Interviewer: How does an antibody grip a site where greasy helical side chains lie among polar groups, beside a loop whose backbone needs hydrogen-bond partners? The target is a GIY-YIG domain-containing protein from Pseudomonadota.

Its sequence is: MTTASTEQPWFVYLLLCRSGRIYTGVTPGLDHRMKAHKTGRGALFTKMDPPVRLLAAKPFASKGEALQIERQVKGVGAQHKLTLARIWSEQHPVDQATQDRLALA

The starting antibody Fv is: VH: QVQLVQSGAEVKKPGSSVKVSCKASGYTFTFYATEWVRQAPGQGLEWMGIIFPIFGATDYNQRFKGRVTITADESTSTAYMELSSLRSEDTAVYYCARFGRRGGVLVSLWGQGTLVTVSS VL: DIVMTQTPLSLSVTPGQPASISCRSSQSLLLPDSSLNLHWYLQKPGQSPQLLIYEGSNLASGVPDRFSGSGSGTDFTLKISRVEAEDVGVYYCMQSLESPYTFGQGTKLEIK

This is the structural model for those sequences.
């Protein structure tokens, strides 16, 4: 289902970081969160290993659901994270402006 | 304990289909992706595809697109790989695999393999 | 598809001696300074494959520290500091940068 619920959606997102590691996070505001990551205010992990690209983001109906999914994604091996990101990005495209936030260094 | 048990060996004729099962036990099946890898006799490993049961999402090696279908039954904790329009070149051992973490370290879990022989 | 080329295809090693296996990809597996898209598997005789090293250099659960992985870009190396009888089998590198995931041809390691 591509239709969000009547509440504000929460996104589980995957970032490619400079080392090639993939960071998983959750946010109700994807664009604002990408700006925060760009400037080193996103998380300690991405401050230490700066993000270079948003790989994918998938909306969920609630924070609770998004947090549960985030936990599951964090347990996935890196090869599976890249594959999941490809699937999610095809199903849930992110607008180009948000996608480009991390490229503006 | 934690294991993947695959269905038994099969002998098939060219043009038919085979469906290999991979039953998970000892862990919560829906939390992990299951992937399929095959190995022709005396040959190396070939990746076929993957399913993420919690998302119902799949990805396939394009070499097999149109002939391979990977599915999961969450109620029985079983993944399936179906290969259609079989050819003699499809003779191989078919493996399912899942990856998980133990104390933050990745560990692989593989089924025992299923030999599929395609012969006239 | 990314082609993974292993050398040598066969090794015969005296127990206690080191071994080294090379893997080269047809294109860079690098997403900034990363070997995170290169993994090594071991298939022991008569067994299913098992993950040995993931994300370039991390040992999978239960893998002894005489195994190590290194490299970046297109060139990667698996090393065994002291080969033991239990290390016999076929070693495969595998890339996970893009679908389909692809394996090297395999390197058969035998005890001399």
């Amino acid at each position: 289902m591509t239709t969000a619920s009547t509440e504000q959606p929460w996104f589980v997102y995957l970032l490619l970081c400079r080392s090639g590691r993939i960071y998983t996070g959750v946010t109700p505001g994807l664009d604002h969160r990408m700006k925060a990551h760009k400037t080193g205010r996103g998380a300690l992990f991405t401050k230490m290993d700066p993000p270079v690209r948003l790989l994918a983001a998938k909306p969920f109906a609630s924070k609770g659901e998004a947090l549960q999914i985030e936990r599951q994604v964090k347990g996935v091996g890196a090869q599976h994270k890249l594959t999941l990101a490809r699937i999610w990005s095809e199903q849930h495209p992110v607008d180009q402006a948000t996608q480009d936030r991390l490229a503006l260094a | 304990q934690v294991q993947l048990v695959q269905s038994g060996a099969e002998v098939k004729k060219p043009g038919s289909s085979v469906k290999v099962s991979c039953k998970a036990s000892g862990y919560t099946f829906t939390f992990y992706a299951t992937e399929w890898v095959r190995q022709a006799p005396g040959q190396g490993l070939e990746w076929m595809g993957i399913i993420f049961p919690i998302f119902g999402a799949t990805d396939y090696n394009q070499r097999f697109k149109g002939r391979v279908t990977i599915t999961a039954d969450e109620s029985t904790s079983t993944a399936y790989m179906e290969l259609s329009s079989l050819r003699s070149e499809d003779t191989a051992v078919y493996y399912c695999a899942r990856f998980g973490r133990r104390g933050g370290v990745l560990v692989s879990l593989w089924g025992q393999g299923t030999l599929v022989t395609v012969s006239s | 598809d990314i082609v993974m080329t292993q050398t040598p295809l066969s090794l015969s090693v005296t127990p206690g001696q080191p071994a080294s296996i090379s893997c080269r990809s047809s294109q860079s597996l690098l997403l900034p300074d990363s070997s995170l898209n290169l993994h090594w598997y071991l298939q022991k005789p008569g067994q299913s494959p098992q993950l040995l090293i993931y994300e370039g250099s991390n040992l999978a659960s239960g893998v002894p520290d005489r195994f190590s992985g290194s490299g970046s870009g297109t060139d990667f190396t698996l090393k065994i500091s002291r080969v033991e009888a239990e290390d016999v089998g076929v070693y495969y590198c595998m890339q996970s940068l893009e679908s389909p995931y692809t394996f090297g041809q395999g390197t058969k390691l035998e005890i001399k």

Designer: Every structure and binding effect here is computed, not measured. Numbering is sequential along each chain. H: and L: mark the antibody's heavy and light chains, and target residues have no prefix.

Interviewer: Is binding preserved, improved or reduced by H:Glu35→Tyr?

Designer: Greatly reduced, in the prediction. This CDR-H1 glutamate only grazes His80, and the variant has no reliable docked structure. There may be too little room for a ring.

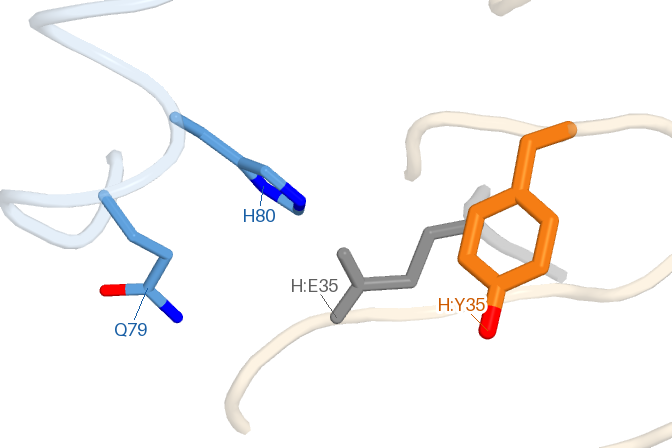
H:Glu35→Tyr, with the old side chain gray, the new one orange, and target residues Gln79 and His80 blue. In every panel, a dashed line is a polar contact in that particular model; the text goes by what most predictions agree on, which may be fewer bonds.

Interviewer: Is H:Phe99→Lys worse than the best design so far?

Designer: Yes, it is predicted to be far worse. The CDR-H3 phenylalanine rests against His80, while the lysine variant cannot be placed with confidence. A flexible, charged chain probably substitutes poorly for that aromatic face.

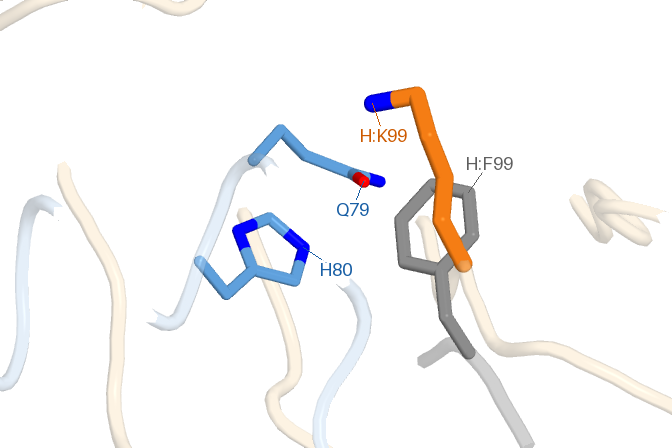
H:Phe99→Lys beside target Gln79 and His80.

Interviewer: Suppose L:Glu55→Trp is introduced. What happens?

Designer: Binding is expected to weaken sharply. This CDR-L2 glutamate lies against Ala78. The variant's placement is uncertain, so crowding by the large indole is only a guess.

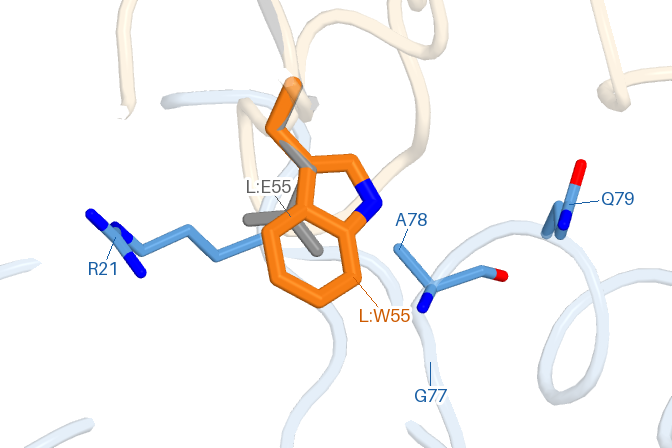
L:Glu55→Trp overlaid on the earlier pose, near target Arg21, Ala78 and Gln79.

Interviewer: True or false: L:Leu36→His makes a weaker binder.

Designer: True, much weaker as modelled. The CDR-L1 leucine covers Gly20 and Arg21 on a target strand, and no convincing complex emerges with histidine. That patch may prefer a nonpolar partner in this design.

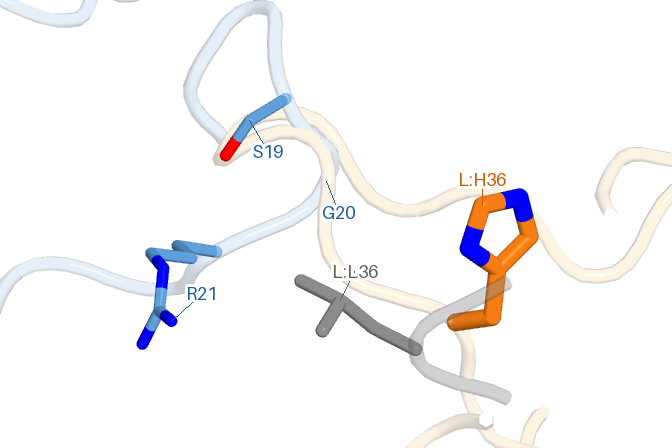
L:Leu36→His overlaid on the earlier pose, near target Ser19, Gly20 and Arg21.

Interviewer: Could L:Ser34→Gln weaken the interaction?

Designer: Yes, it is predicted to. This CDR-L1 serine sits against Gly20. Glutamine keeps the polarity and adds length, but without a dependable pose the contacts cannot explain the loss.

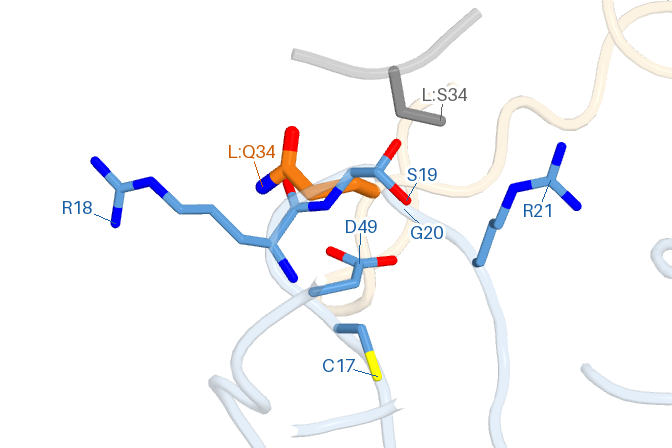
L:Ser34→Gln overlaid on the earlier pose, near target Ser19, Gly20 and Arg21.

Interviewer: Do L:Asp33→Tyr and L:Ser96→Tyr together preserve, improve or reduce binding?

Designer: They reduce predicted binding. The CDR-L1 aspartate brushes Arg18 and Ser19, and the CDR-L3 serine meets Gln79. The variant's contacts are unresolved, and this round cannot separate the two mutations.

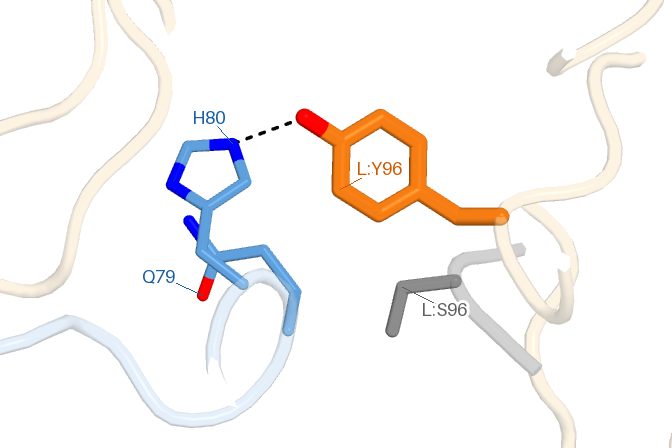
L:Ser96→Tyr beside target Gln79 and His80.

Interviewer: Is the L:Tyr101→Pro variant a worse binder?

Designer: Yes, far worse by computation. This CDR-L3 tyrosine hydrogen-bonds to Thr83 and the backbone of Gln79. Proline has no hydroxyl to do either, which may be why no trustworthy pose appears.

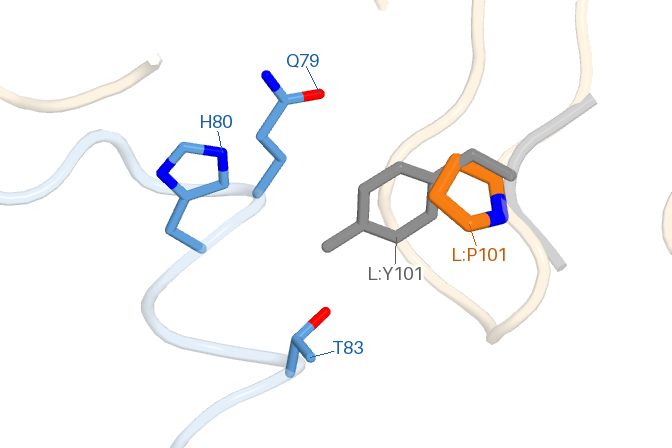
L:Tyr101→Pro overlaid on the earlier pose, near target Gln79, His80 and Thr83.

Interviewer: What would L:Asp33→Tyr do alone?

Designer: Little change in binding is expected, so the starting design stays. Tyrosine skims Arg18 and Ser19 just as aspartate does, while L:Tyr101 gains a hydrogen bond to His80. This points to L:Ser96→Tyr as the likelier liability in the earlier pair.

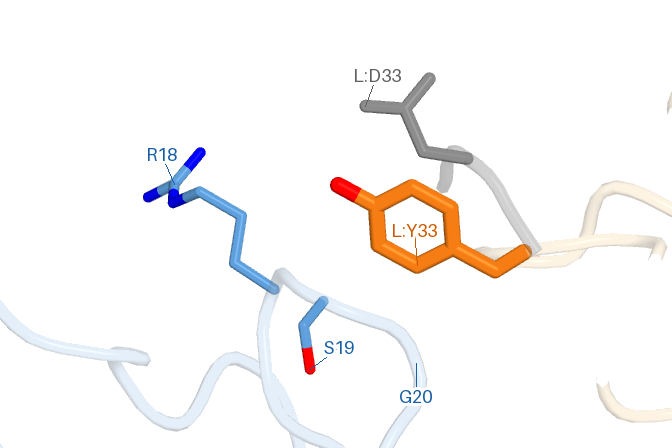
L:Asp33→Tyr near target Arg18, Ser19 and Gly20, with the old binder overlaid on the new pose.

Interviewer: True or false: L:Ser34→Asn weakens binding.

Designer: True, according to the prediction. Serine touches Gly20, whereas the asparagine variant has no clear placement. Both amides fare worse, suggesting that this version of the loop accommodates serine more easily.

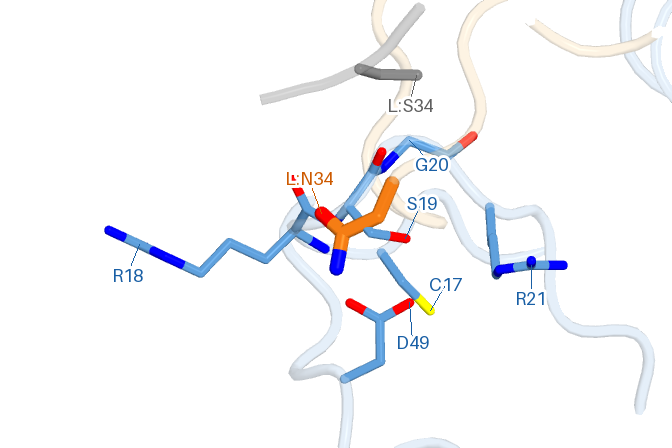
L:Ser34→Asn overlaid on the earlier pose, near target Ser19, Gly20 and Arg21.

Interviewer: Could H:Ile54→Val with L:Leu36→Asn weaken the interaction?

Designer: Yes, the predicted loss is large. The CDR-H2 isoleucine contacts Gln72, and the leucine contacts Gly20 and Arg21. Both mutations remove nonpolar surface, but the new arrangement is uncertain and neither can be blamed alone.

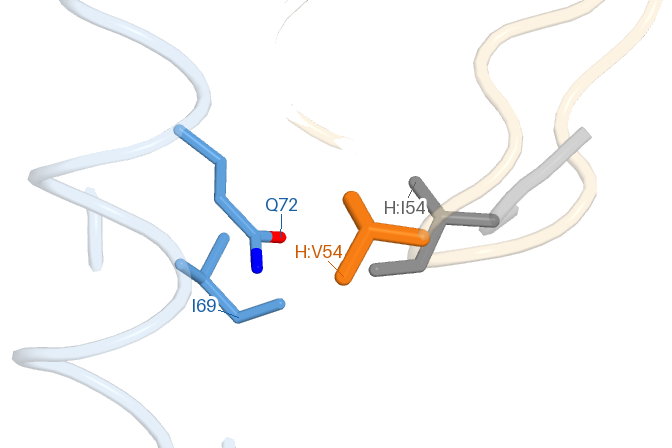
H:Ile54→Val beside target Ile69 and Gln72.

Interviewer: Is binding preserved, improved or reduced after L:Pro32→Tyr?

Designer: Improved, as modelled, making this the best design so far. The CDR-L1 proline only grazes Arg18, Ser19 and Gly20, while tyrosine reaches target Val52. Elsewhere, H:Phe99 gains packing against Gln79, and L:Tyr101 a hydrogen bond to His80. Either the new contacts or release from proline's rigid backbone could be responsible.

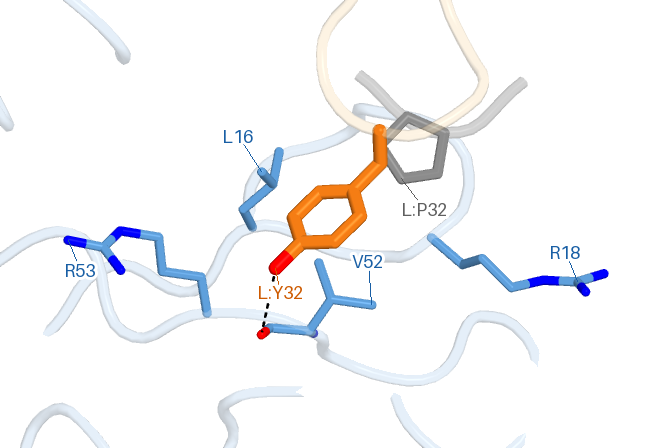
L:Pro32→Tyr with target Leu16, Arg18, Val52 and Arg53.

Interviewer: Is L:Ser34→Asp worse than that design?

Designer: Yes, predicted binding is far worse, so serine stays. It now hydrogen-bonds to the backbone of Ser19, while aspartate makes no lasting target contact. A carboxylate cannot donate a hydrogen bond and is costly to strip of water, and either could matter.

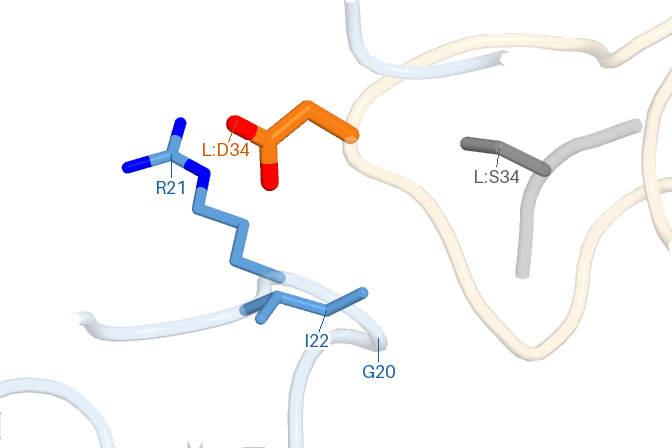
L:Ser34→Asp near target Gly20, Arg21 and Ile22, with the old binder overlaid on the new pose.

Interviewer: Suppose L:Tyr32→Gly is introduced. What follows?

Designer: Binding is expected to improve, and glycine is carried forward. The Val52 contact gives way to light touches along Cys17 to Gly20, and L:Asp33 gains a backbone-to-backbone hydrogen bond with Arg18. H:Glu35 settles against His80 and H:Asp59 against Ile87, though H:Phe99 loses its packing with Gln79 and L:Leu36 with Gly20. Since both tyrosine and glycine improve on proline, backbone freedom probably matters more here than side-chain bulk.

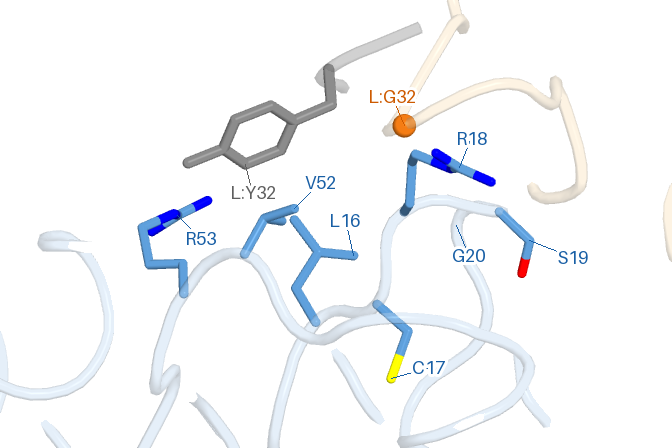
L:Tyr32→Gly with target Cys17, Arg18, Ser19, Gly20 and Val52.

Interviewer: True or false: L:Ser34→Tyr plus L:Leu36→Asn makes a weaker binder.

Designer: False; computed binding barely shifts, and the pair is not kept. Tyrosine retains the backbone pairing with Ser19 and trades serine's other hydrogen bond for packing there. The leucine now only brushes Gly20 and Arg21, so asparagine's lack of stable contact may cost little. L:Ser35 also gains a backbone bond with Ser19 and contact with Gly20. Gains and losses may cancel, but this loop can evidently hold a large residue in place of L:Ser34.

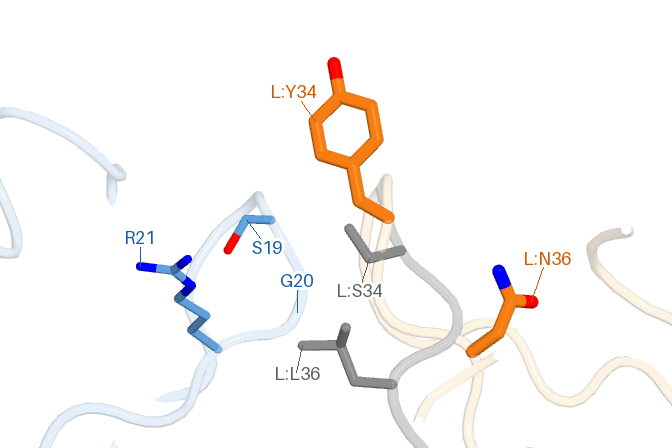
L:Ser34→Tyr and L:Leu36→Asn beside target Ser19, Gly20 and Arg21.

Interviewer: Could H:Asp59→Leu with L:Asn37→Phe weaken the interaction?

Designer: Unlikely; they are predicted to strengthen it, and both are kept. In CDR-H2, leucine gives up the salt bridge to Arg86 but still lies against Thr83 and Ile87. In CDR-L1, phenylalanine presses against Ala78, Gln79 and Leu82, which asparagine hardly reaches. New hydrogen bonds join L:Asp33 to Ser19, L:Ser96 to Gln79, and the L:Ser99 backbone to Arg86, while H:Glu35 loses its packing with His80. Better nonpolar coverage of the helix is a plausible cause, though neither mutation is isolated.

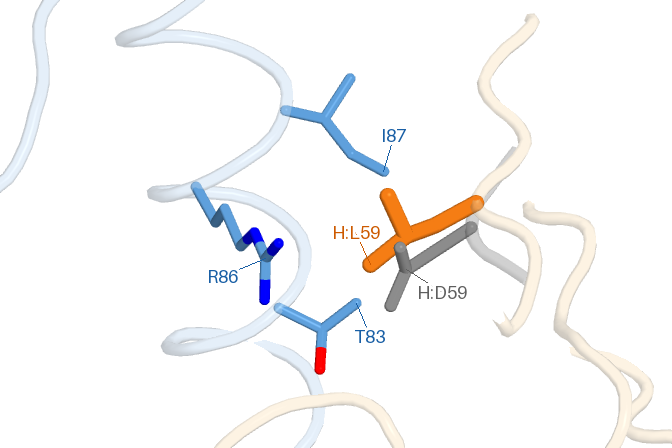
H:Asp59→Leu beside target Thr83, Arg86 and Ile87.

Interviewer: Which design is best overall?

Designer: The one carrying L:Pro32→Gly, L:Asn37→Phe and H:Asp59→Leu. It is predicted to bind far better than the start, with a confidently modelled interface.

Its sequence is: VH: QVQLVQSGAEVKKPGSSVKVSCKASGYTFTFYATEWVRQAPGQGLEWMGIIFPIFGATLYNQRFKGRVTITADESTSTAYMELSSLRSEDTAVYYCARFGRRGGVLVSLWGQGTLVTVSS VL: DIVMTQTPLSLSVTPGQPASISCRSSQSLLLGDSSLFLHWYLQKPGQSPQLLIYEGSNLASGVPDRFSGSGSGTDFTLKISRVEAEDVGVYYCMQSLESPYTFGQGTKLEIK

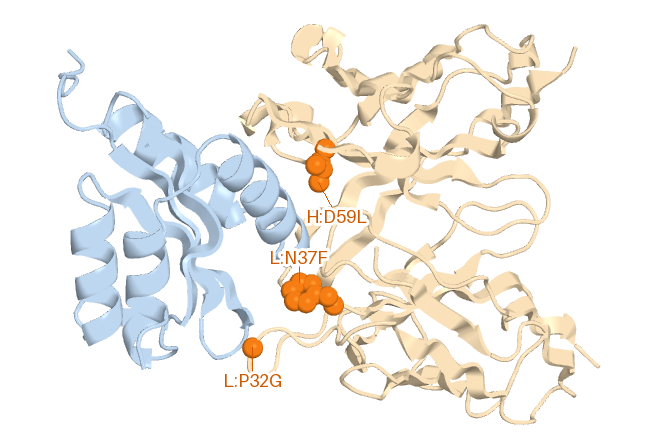
The final complex, with the target pale blue, the binder pale orange, and side chains that differ from the start as orange spheres.

Interviewer: So what does this target want from a binder?

Designer: The predictions favor aromatic residues around Gln79 and His80: H:Phe99 for packing, and L:Tyr101 for hydrogen bonds to Gln79 and Thr83. They favor nonpolar cover along that helix, from L:Phe37 and H:Leu59 taken together. H:Phe52 and H:Phe55 also cover much of the helical surface, though no round tests them.

At Arg18 and Ser19, they favor a CDR-L1 that pairs backbone with backbone through L:Asp33, L:Ser34 and L:Ser35, apparently helped by flexible L:Gly32. Polar side chains suit H:Glu35 and L:Ser96, which end up hydrogen-bonded to His80 and Gln79 respectively.

They disfavor large rings replacing H:Glu35, L:Glu55 and probably L:Ser96, lysine replacing H:Phe99, proline replacing L:Tyr101, and aspartate or amides replacing L:Ser34. Polar replacements for L:Leu36 look risky as long as that leucine lies against the target strand.